# Side-chain swaps in a nanobody against a RelE/ParE family toxin

The target, a type II toxin-antitoxin system RelE/ParE family toxin: MFDVITHPDALLELKQLPDELRGRMFRLIERLRMDGNQLKMPHSKVIGGGLFELRIGDKNIARTLYAFEIDQRIYLLHAFVKKTQKTPTGTIEIARKRLKEMNK

The starting nanobody: EVQLQESGGGLVQAGGSLRLSCAASGSIFSLLSIGWYRQAPGKQREVVAVIYNNGRTFYVDSVKGRFTISRDNAKNTVYLQMNSLKPEDTAVYYCNVYMWPPLFIDEWGKGTLVTVSS

The predicted pose of the binder on its target:
Amino acid sequence: MFDVITHPDALLELKQLPDELRGRMFRLIERLRMDGNQLKMPHSKVIGGGLFELRIGDKNIARTLYAFEIDQRIYLLHAFVKKTQKTPTGTIEIARKRLKEMNK
Amino acid sequence: EVQLQESGGGLVQAGGSLRLSCAASGSIFSLLSIGWYRQAPGKQREVVAVIYNNGRTFYVDSVKGRFTISRDNAKNTVYLQMNSLKPEDTAVYYCNVYMWPPLFIDEWGKGTLVTVSS
């Protein structure tokens, strides 16, 4: 099993998800904790630069950006809901900033 | 089912120190992750520090080197030692506990006021 550590701002974002999406996202995060890097599409997408994306919904309505760290650790960095089909342009930057904050 | 009570707030001059306490009820304290948050009037609530159930800590940049979060599992209490206080640290300080995952437990304290005068 992996140790899941959630950035405090990402925790607030997860709590603020609509109830159904929040429940589904937390179930997917538990699966990520169990499966780690074996979790694949359609549930996890490689973003690049060490970042991964959990995805729920037929149209990928809710996402959580995460990263692996040494010693079987997972950082949860940014949770959001897509309001359009286009991925918000700043989400990767937010996740990168938060990853640096977690490593300091 | 986890009840939280903050204490230790008050009025202090800039440069001074305070220690906040968050006492938790319940038998599962060692499983909890615990954070201190603060909210100044007209501002959004922001994270100050977190101590995770594995003992790791997180600090927002504005408090690093000045604040220390710690936990005493025997007393079911988390502390925030605040040194070198500045007027911009003035806020209501809240503790939050959660248990990962799922978030079965997600409880907030009622808050304790910290006022730092210049």

The site spans the target's strand from D3 to T6, the following residues through K15, and a helical face from F26 to R33. It also takes in R73, Y75, L76 and the C-terminal E101, M102 and K104. Numbering is sequential along each chain, with no antibody scheme applied.

All structures and effects on binding here are computed estimates, untested by experiment. Every swap is in the binder, and each design is built on and compared with the parent, the best design so far.

## R56M and D106E

With R56M and D106E, the complex is predicted to be more stable. In CDR2, R56 sits against the target's like-charged R73, whereas methionine packs on target I5, Y75 and M102. In CDR3, E106 keeps the aspartate's salt bridge to target K15. Relief of repulsion is a plausible cause, though neither swap is tested alone. This design becomes the parent.

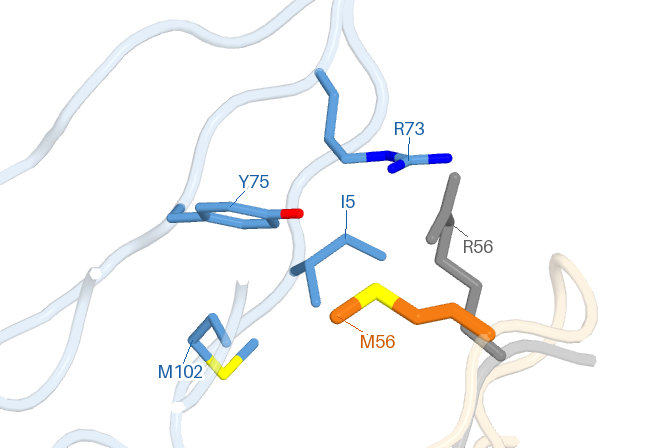
R56M near target I5, R73, Y75 and M102, with the old side chain gray, the new one orange and target residues blue. Dashes in these pictures mark polar contacts in a single prediction; some don't hold up in repeat predictions, and the text doesn't count them.

## F58W

Compared with the parent, F58W shows essentially no change in predicted affinity. In CDR2, F58 lies against target H7, P8 and E101, while tryptophan holds only P8. The larger ring seems tolerated despite the lost contacts, but is not kept.

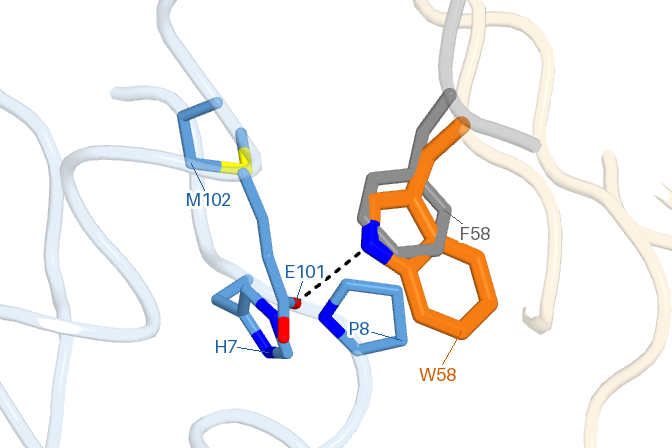
F58W beside target H7, P8, E101 and M102.

## M56I and P102E

M56I with P102E is expected to lower affinity. Isoleucine keeps target I5 but trades Y75 and M102 for R73. In CDR3, P102 only grazes target E30 and R33, and glutamate finds no steady partner. A negative charge near E30 may be unwelcome, but the two effects cannot be separated. The parent stays.

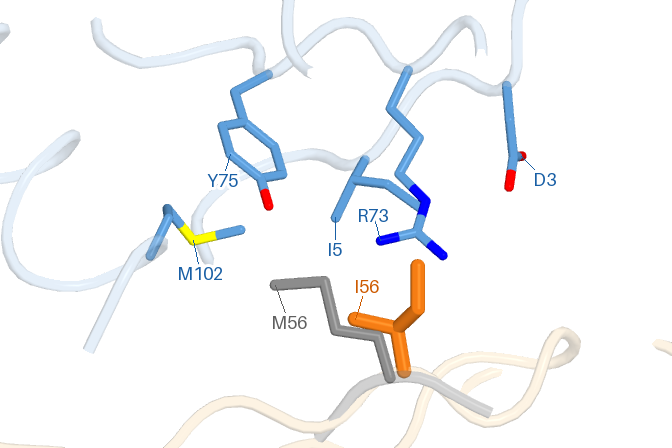
M56I among target I5, R73, Y75 and M102.

## N54F

If N54F goes ahead, the parent is predicted to remain the better binder. This CDR2 asparagine hydrogen-bonds to target D3. Phenylalanine packs on D3, I5 and R73 but cannot make that bond, and a bulky nonpolar ring probably suits these charged neighbors poorly.

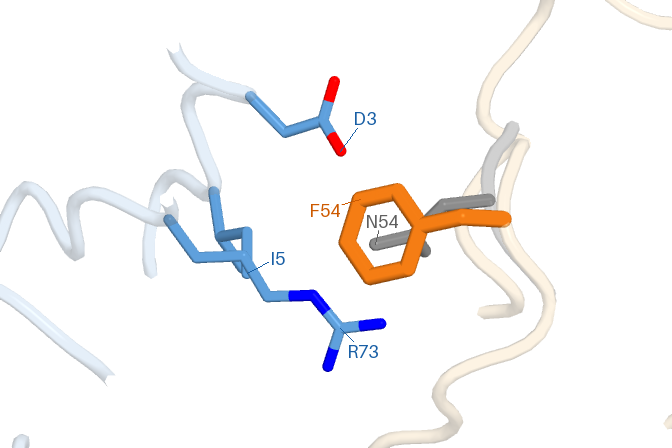
N54F near target D3, I5 and R73.

## N54Y and W100Y

The N54Y, W100Y variant is modeled as a weaker binder and is set aside. Y54 still hydrogen-bonds to target D3. In CDR3, W100 covers the target's hydrophobic L14, F26, I29 and L76, whereas tyrosine reaches only L11 and F26. Poorer coverage may contribute, as may bulk at 54.

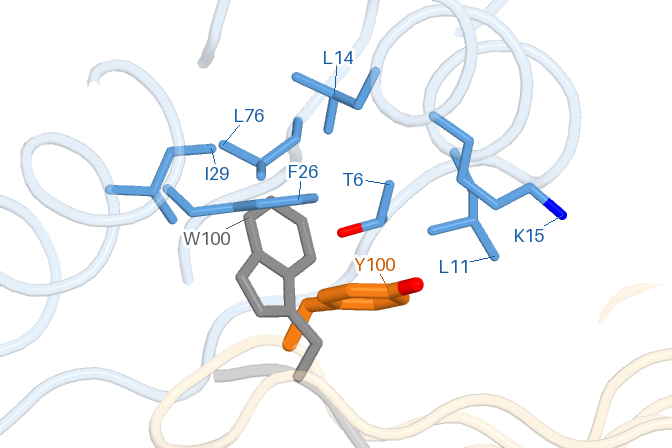
W100Y among target L11, L14, F26, I29 and L76.

## Y52V and P102A

With Y52V and P102A, the predicted complex is far less stable, so the parent stands. In CDR2, Y52 packs on target I5 and hydrogen-bonds to the T6 backbone, and valine has neither its reach nor its hydroxyl. Since P102 contributes little contact, Y52V is the likelier cause, but the variant cannot be placed reliably.

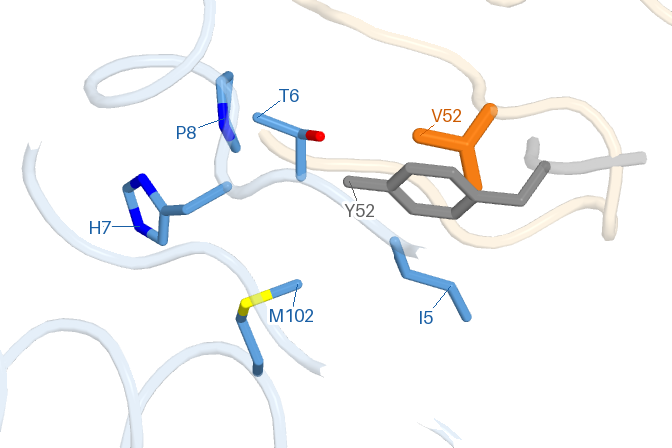
Y52V near target I5 and T6.

## P101M

Against the parent, P101M shows a predicted gain in affinity and is carried forward. This CDR3 proline rests on target V4 and R33, and methionine on E30 and R33. Binder W100 also gains packing and a hydrogen bond with target T6, and Y52 reaches target M102, so the benefit may be partly indirect.

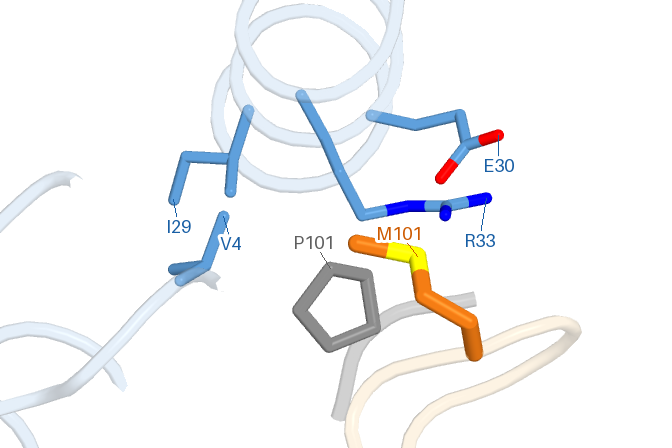
P101M near target V4, E30 and R33.

## M56I, W100F and M101P

Together, M56I, W100F and M101P are expected to raise affinity, giving a new parent. I56 leaves target I5, Y75 and M102 for R73. F100 keeps target L14, F26 and I29 but loses T6 and L76, while the restored proline packs on V4, I29 and R33. Phenylalanine and proline may fit well as a pair, but the contacts do not clearly explain the gain.

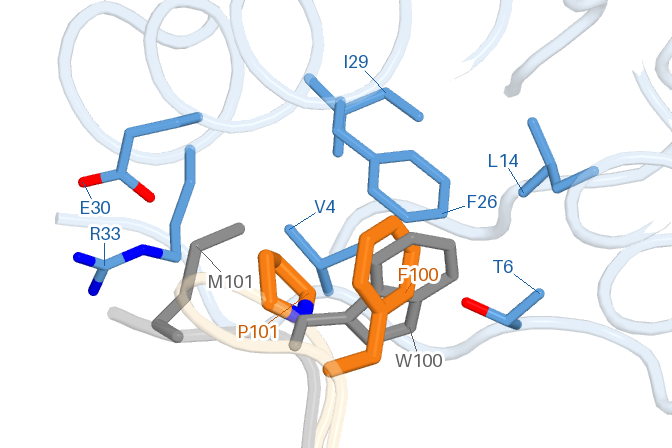
W100F and M101P near target V4, L14, F26, I29 and R33.

## F58M

If F58M goes ahead, the parent is predicted to be the better binder by far. Methionine keeps target P8 and E101 but loses H7 and M102, and new hydrogen bonds from CDR3 to target T6 do not compensate. Since tryptophan is tolerated here, a flat aromatic ring seems to matter.

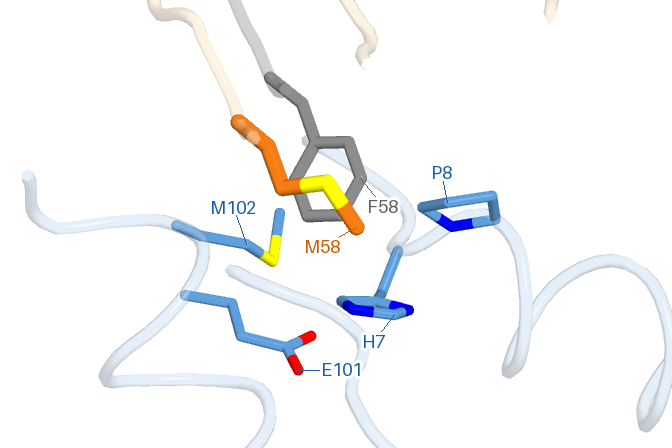
F58M beside target H7, P8, E101 and M102.

## Y98W and F100R

The Y98W, F100R variant behaves as a much weaker binder in the model and is dropped. In CDR3, W98 packs on target L11 as tyrosine does. R100 abandons target L14, F26 and I29 for a salt bridge with E30, close to the like-charged R33. Binder P101 also loses V4 and I29. The salt bridge probably cannot repay the lost hydrophobic packing.

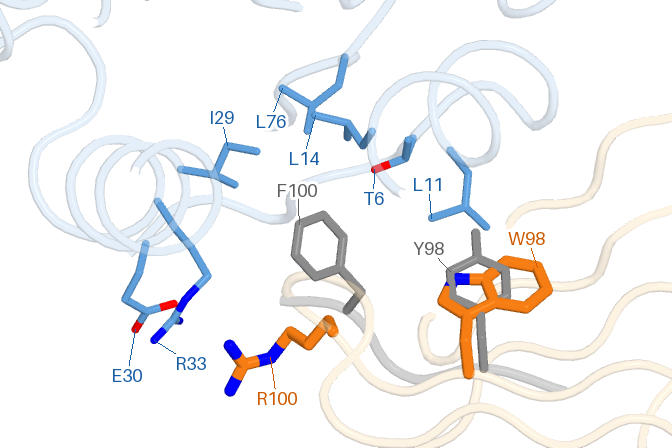
F100R and Y98W near target L11, L14, I29, E30 and R33.

## N54S

With N54S, the complex is predicted to be about as stable as before, and the parent is retained. In this parent N54 only brushes target D3, I5 and R73, and serine likewise skims D3 and I5. A small polar residue appears sufficient.

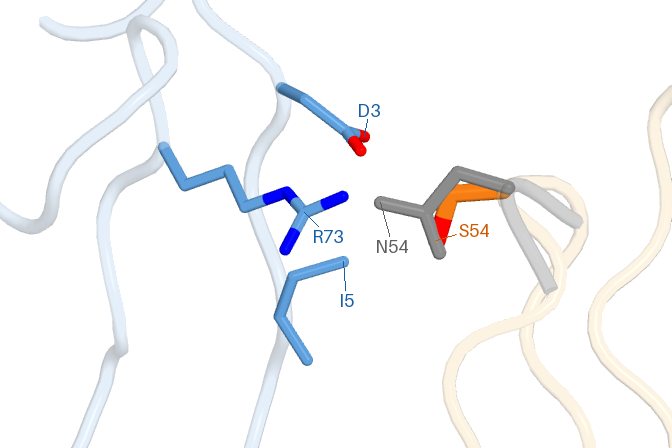
N54S near target D3, I5 and R73.

## P102A

Relative to the parent, P102A shows no real change in computed affinity and is not adopted. Both residues make only slight contact with target E30 and R33. This tolerance supports Y52V as the cause of the earlier pair's loss.

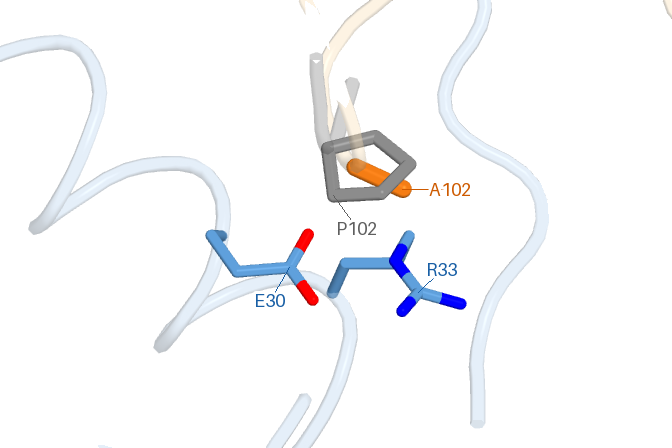
P102A near target E30 and R33.

## Y52R, F58W and F100Y

Y52R, F58W and F100Y are expected to lower affinity sharply, leaving the parent in place. No dependable pose emerges, so the new contacts are unknown. Arginine replaces the ring lying on target I5 and M102, and Y100 adds a hydroxyl at a hydrophobic patch. Either could be costly, whereas F58W alone is neutral in an earlier parent.

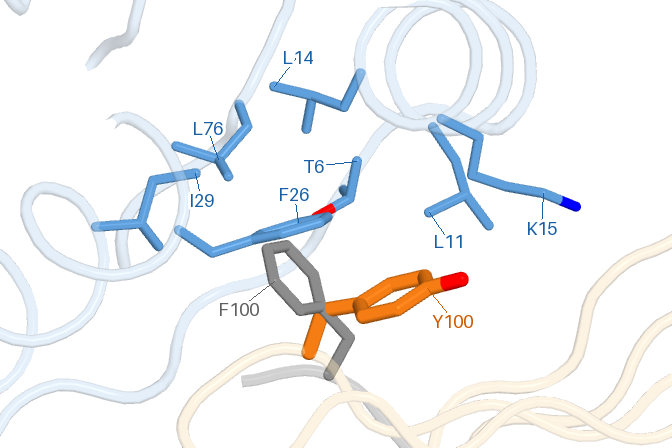
F100Y near target L14, F26 and I29.

## F100W, P101V and P102V

If F100W, P101V and P102V go ahead, the parent is predicted to stay the stronger binder. W100 keeps target L14, F26 and I29 and adds L11. However, P101's packing on V4, I29 and R33 disappears, and both valines merely graze E30. That loss, or a looser loop without its prolines, may be responsible.

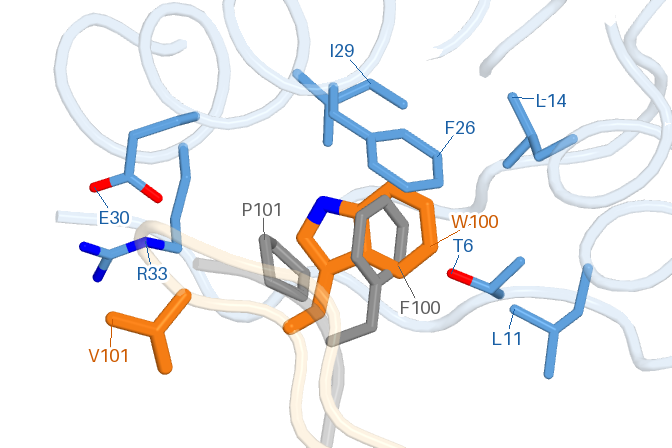
F100W and P101V near target L11, L14, F26, I29 and E30.

## Y52N and F100Y

The Y52N, F100Y variant is modeled as a far poorer binder, with no trustworthy pose, and is not kept. Asparagine is probably too short to reproduce Y52's packing and its bond to the target T6 backbone. The extra hydroxyl at 100 may share the blame.

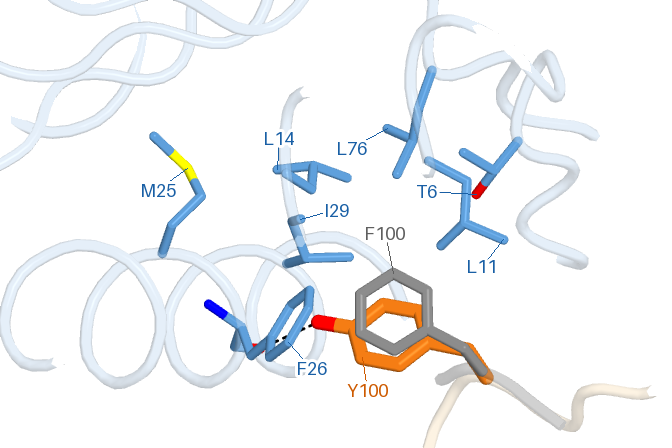
F100Y among target L11, L14, F26 and I29.

## V50M, I56L and F58M

With V50M, I56L and F58M, the complex is predicted to be much less stable, and the parent stays. In CDR2, M50 packs more fully than valine on target P8, and L56 shifts from R73 to Y75. M58 retains only target E101, and Y52 loses its bond to T6. F58M alone causes a large predicted loss, so it could account for this one.

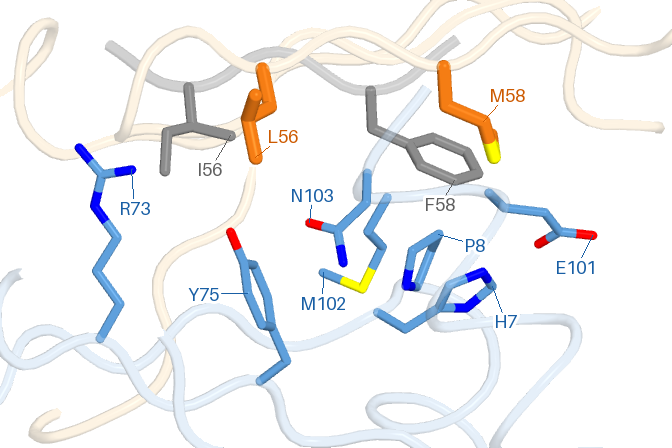
F58M and I56L near target H7, P8, R73, Y75 and E101.

## Y52W, I56S and P102S

Compared with the parent, the binder carrying Y52W, I56S and P102S shows a large predicted loss of affinity and is discarded. W52 still packs on target I5 and M102 but lacks the bond to T6, suggesting a ring alone is insufficient. S56 scarcely reaches target R73, S102 has no steady contact, and F58 loses target M102, so the cost may be shared.

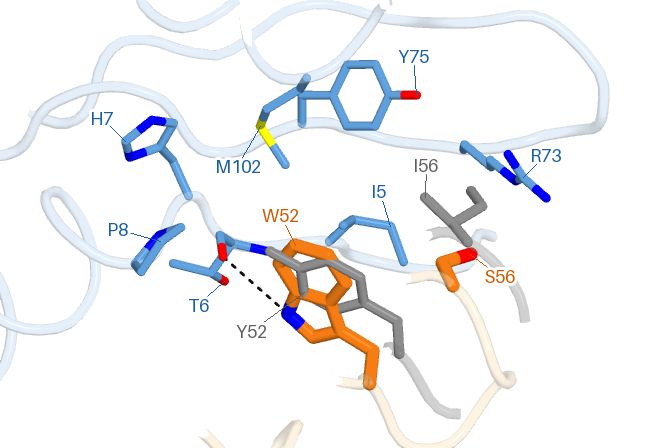
Y52W and I56S near target I5, T6, R73 and M102.

## F58I, F100T and P102F

F58I, F100T and P102F are expected to reduce affinity greatly, and the parent stands. The variant has no reliable pose. It removes both the ring on target H7 and P8 and the ring on L14, F26 and I29, which smaller branched side chains probably cannot replace. The effect of added bulk at 102 is unknown.

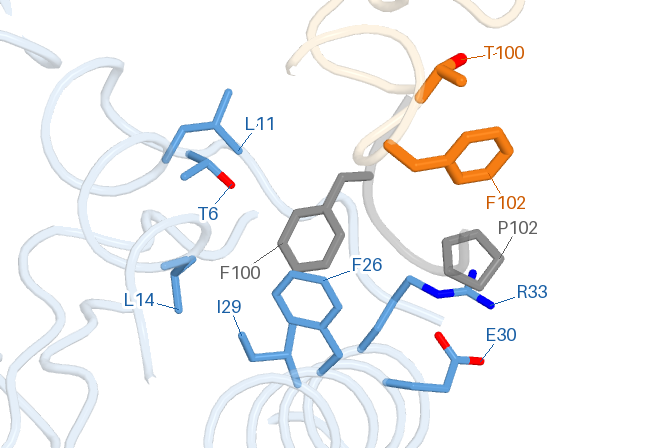
F100T and P102F near target L14, F26, I29, E30 and R33, with the variant laid onto the parent's pose.

## The final design

The best design overall is the parent formed by M56I, W100F and M101P: EVQLQESGGGLVQAGGSLRLSCAASGSIFSLLSIGWYRQAPGKQREVVAVIYNNGITFYVDSVKGRFTISRDNAKNTVYLQMNSLKPEDTAVYYCNVYMFPPLFIEEWGKGTLVTVSS

It differs from the start by R56I, W100F and D106E. It is predicted to bind far better, with moderate confidence in the modeled interface.

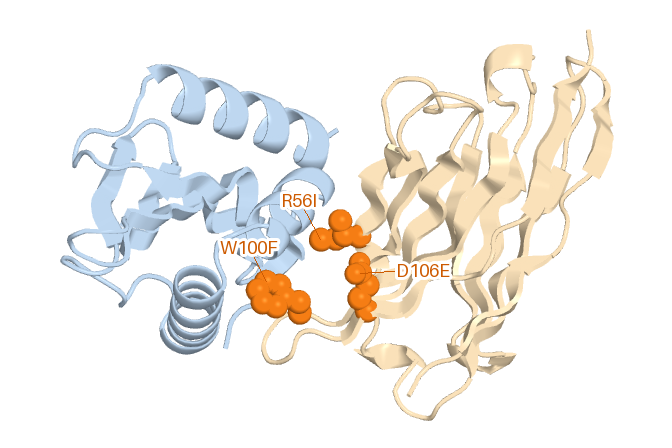
The final complex, target pale blue and binder pale orange, with side chains that differ from the start as orange spheres.

## What the target wants

In CDR2, the predictions favor tyrosine at 52, packing on target I5 and M102 and bonding to the T6 backbone, and an aromatic ring at 58 over P8. They prefer a small polar residue at 54 and isoleucine or methionine at 56, near target R73.

In CDR3, they favor a large hydrophobic ring at 100 against target L14, F26 and I29, with proline or methionine at 101 against R33. Phenylalanine with proline is the pairing in the best design. That design also keeps Y98 on target L11, and salt bridges from E106 to target K15 and framework D61 to target K104, though none is tested in isolation. Binder position 102 accepts alanine.

The predictions discourage replacing Y52, removing the ring at 58, and putting bulky rings at 54 or polar or charged residues at 100. The evidence at 52 and 100 comes entirely from combined swaps.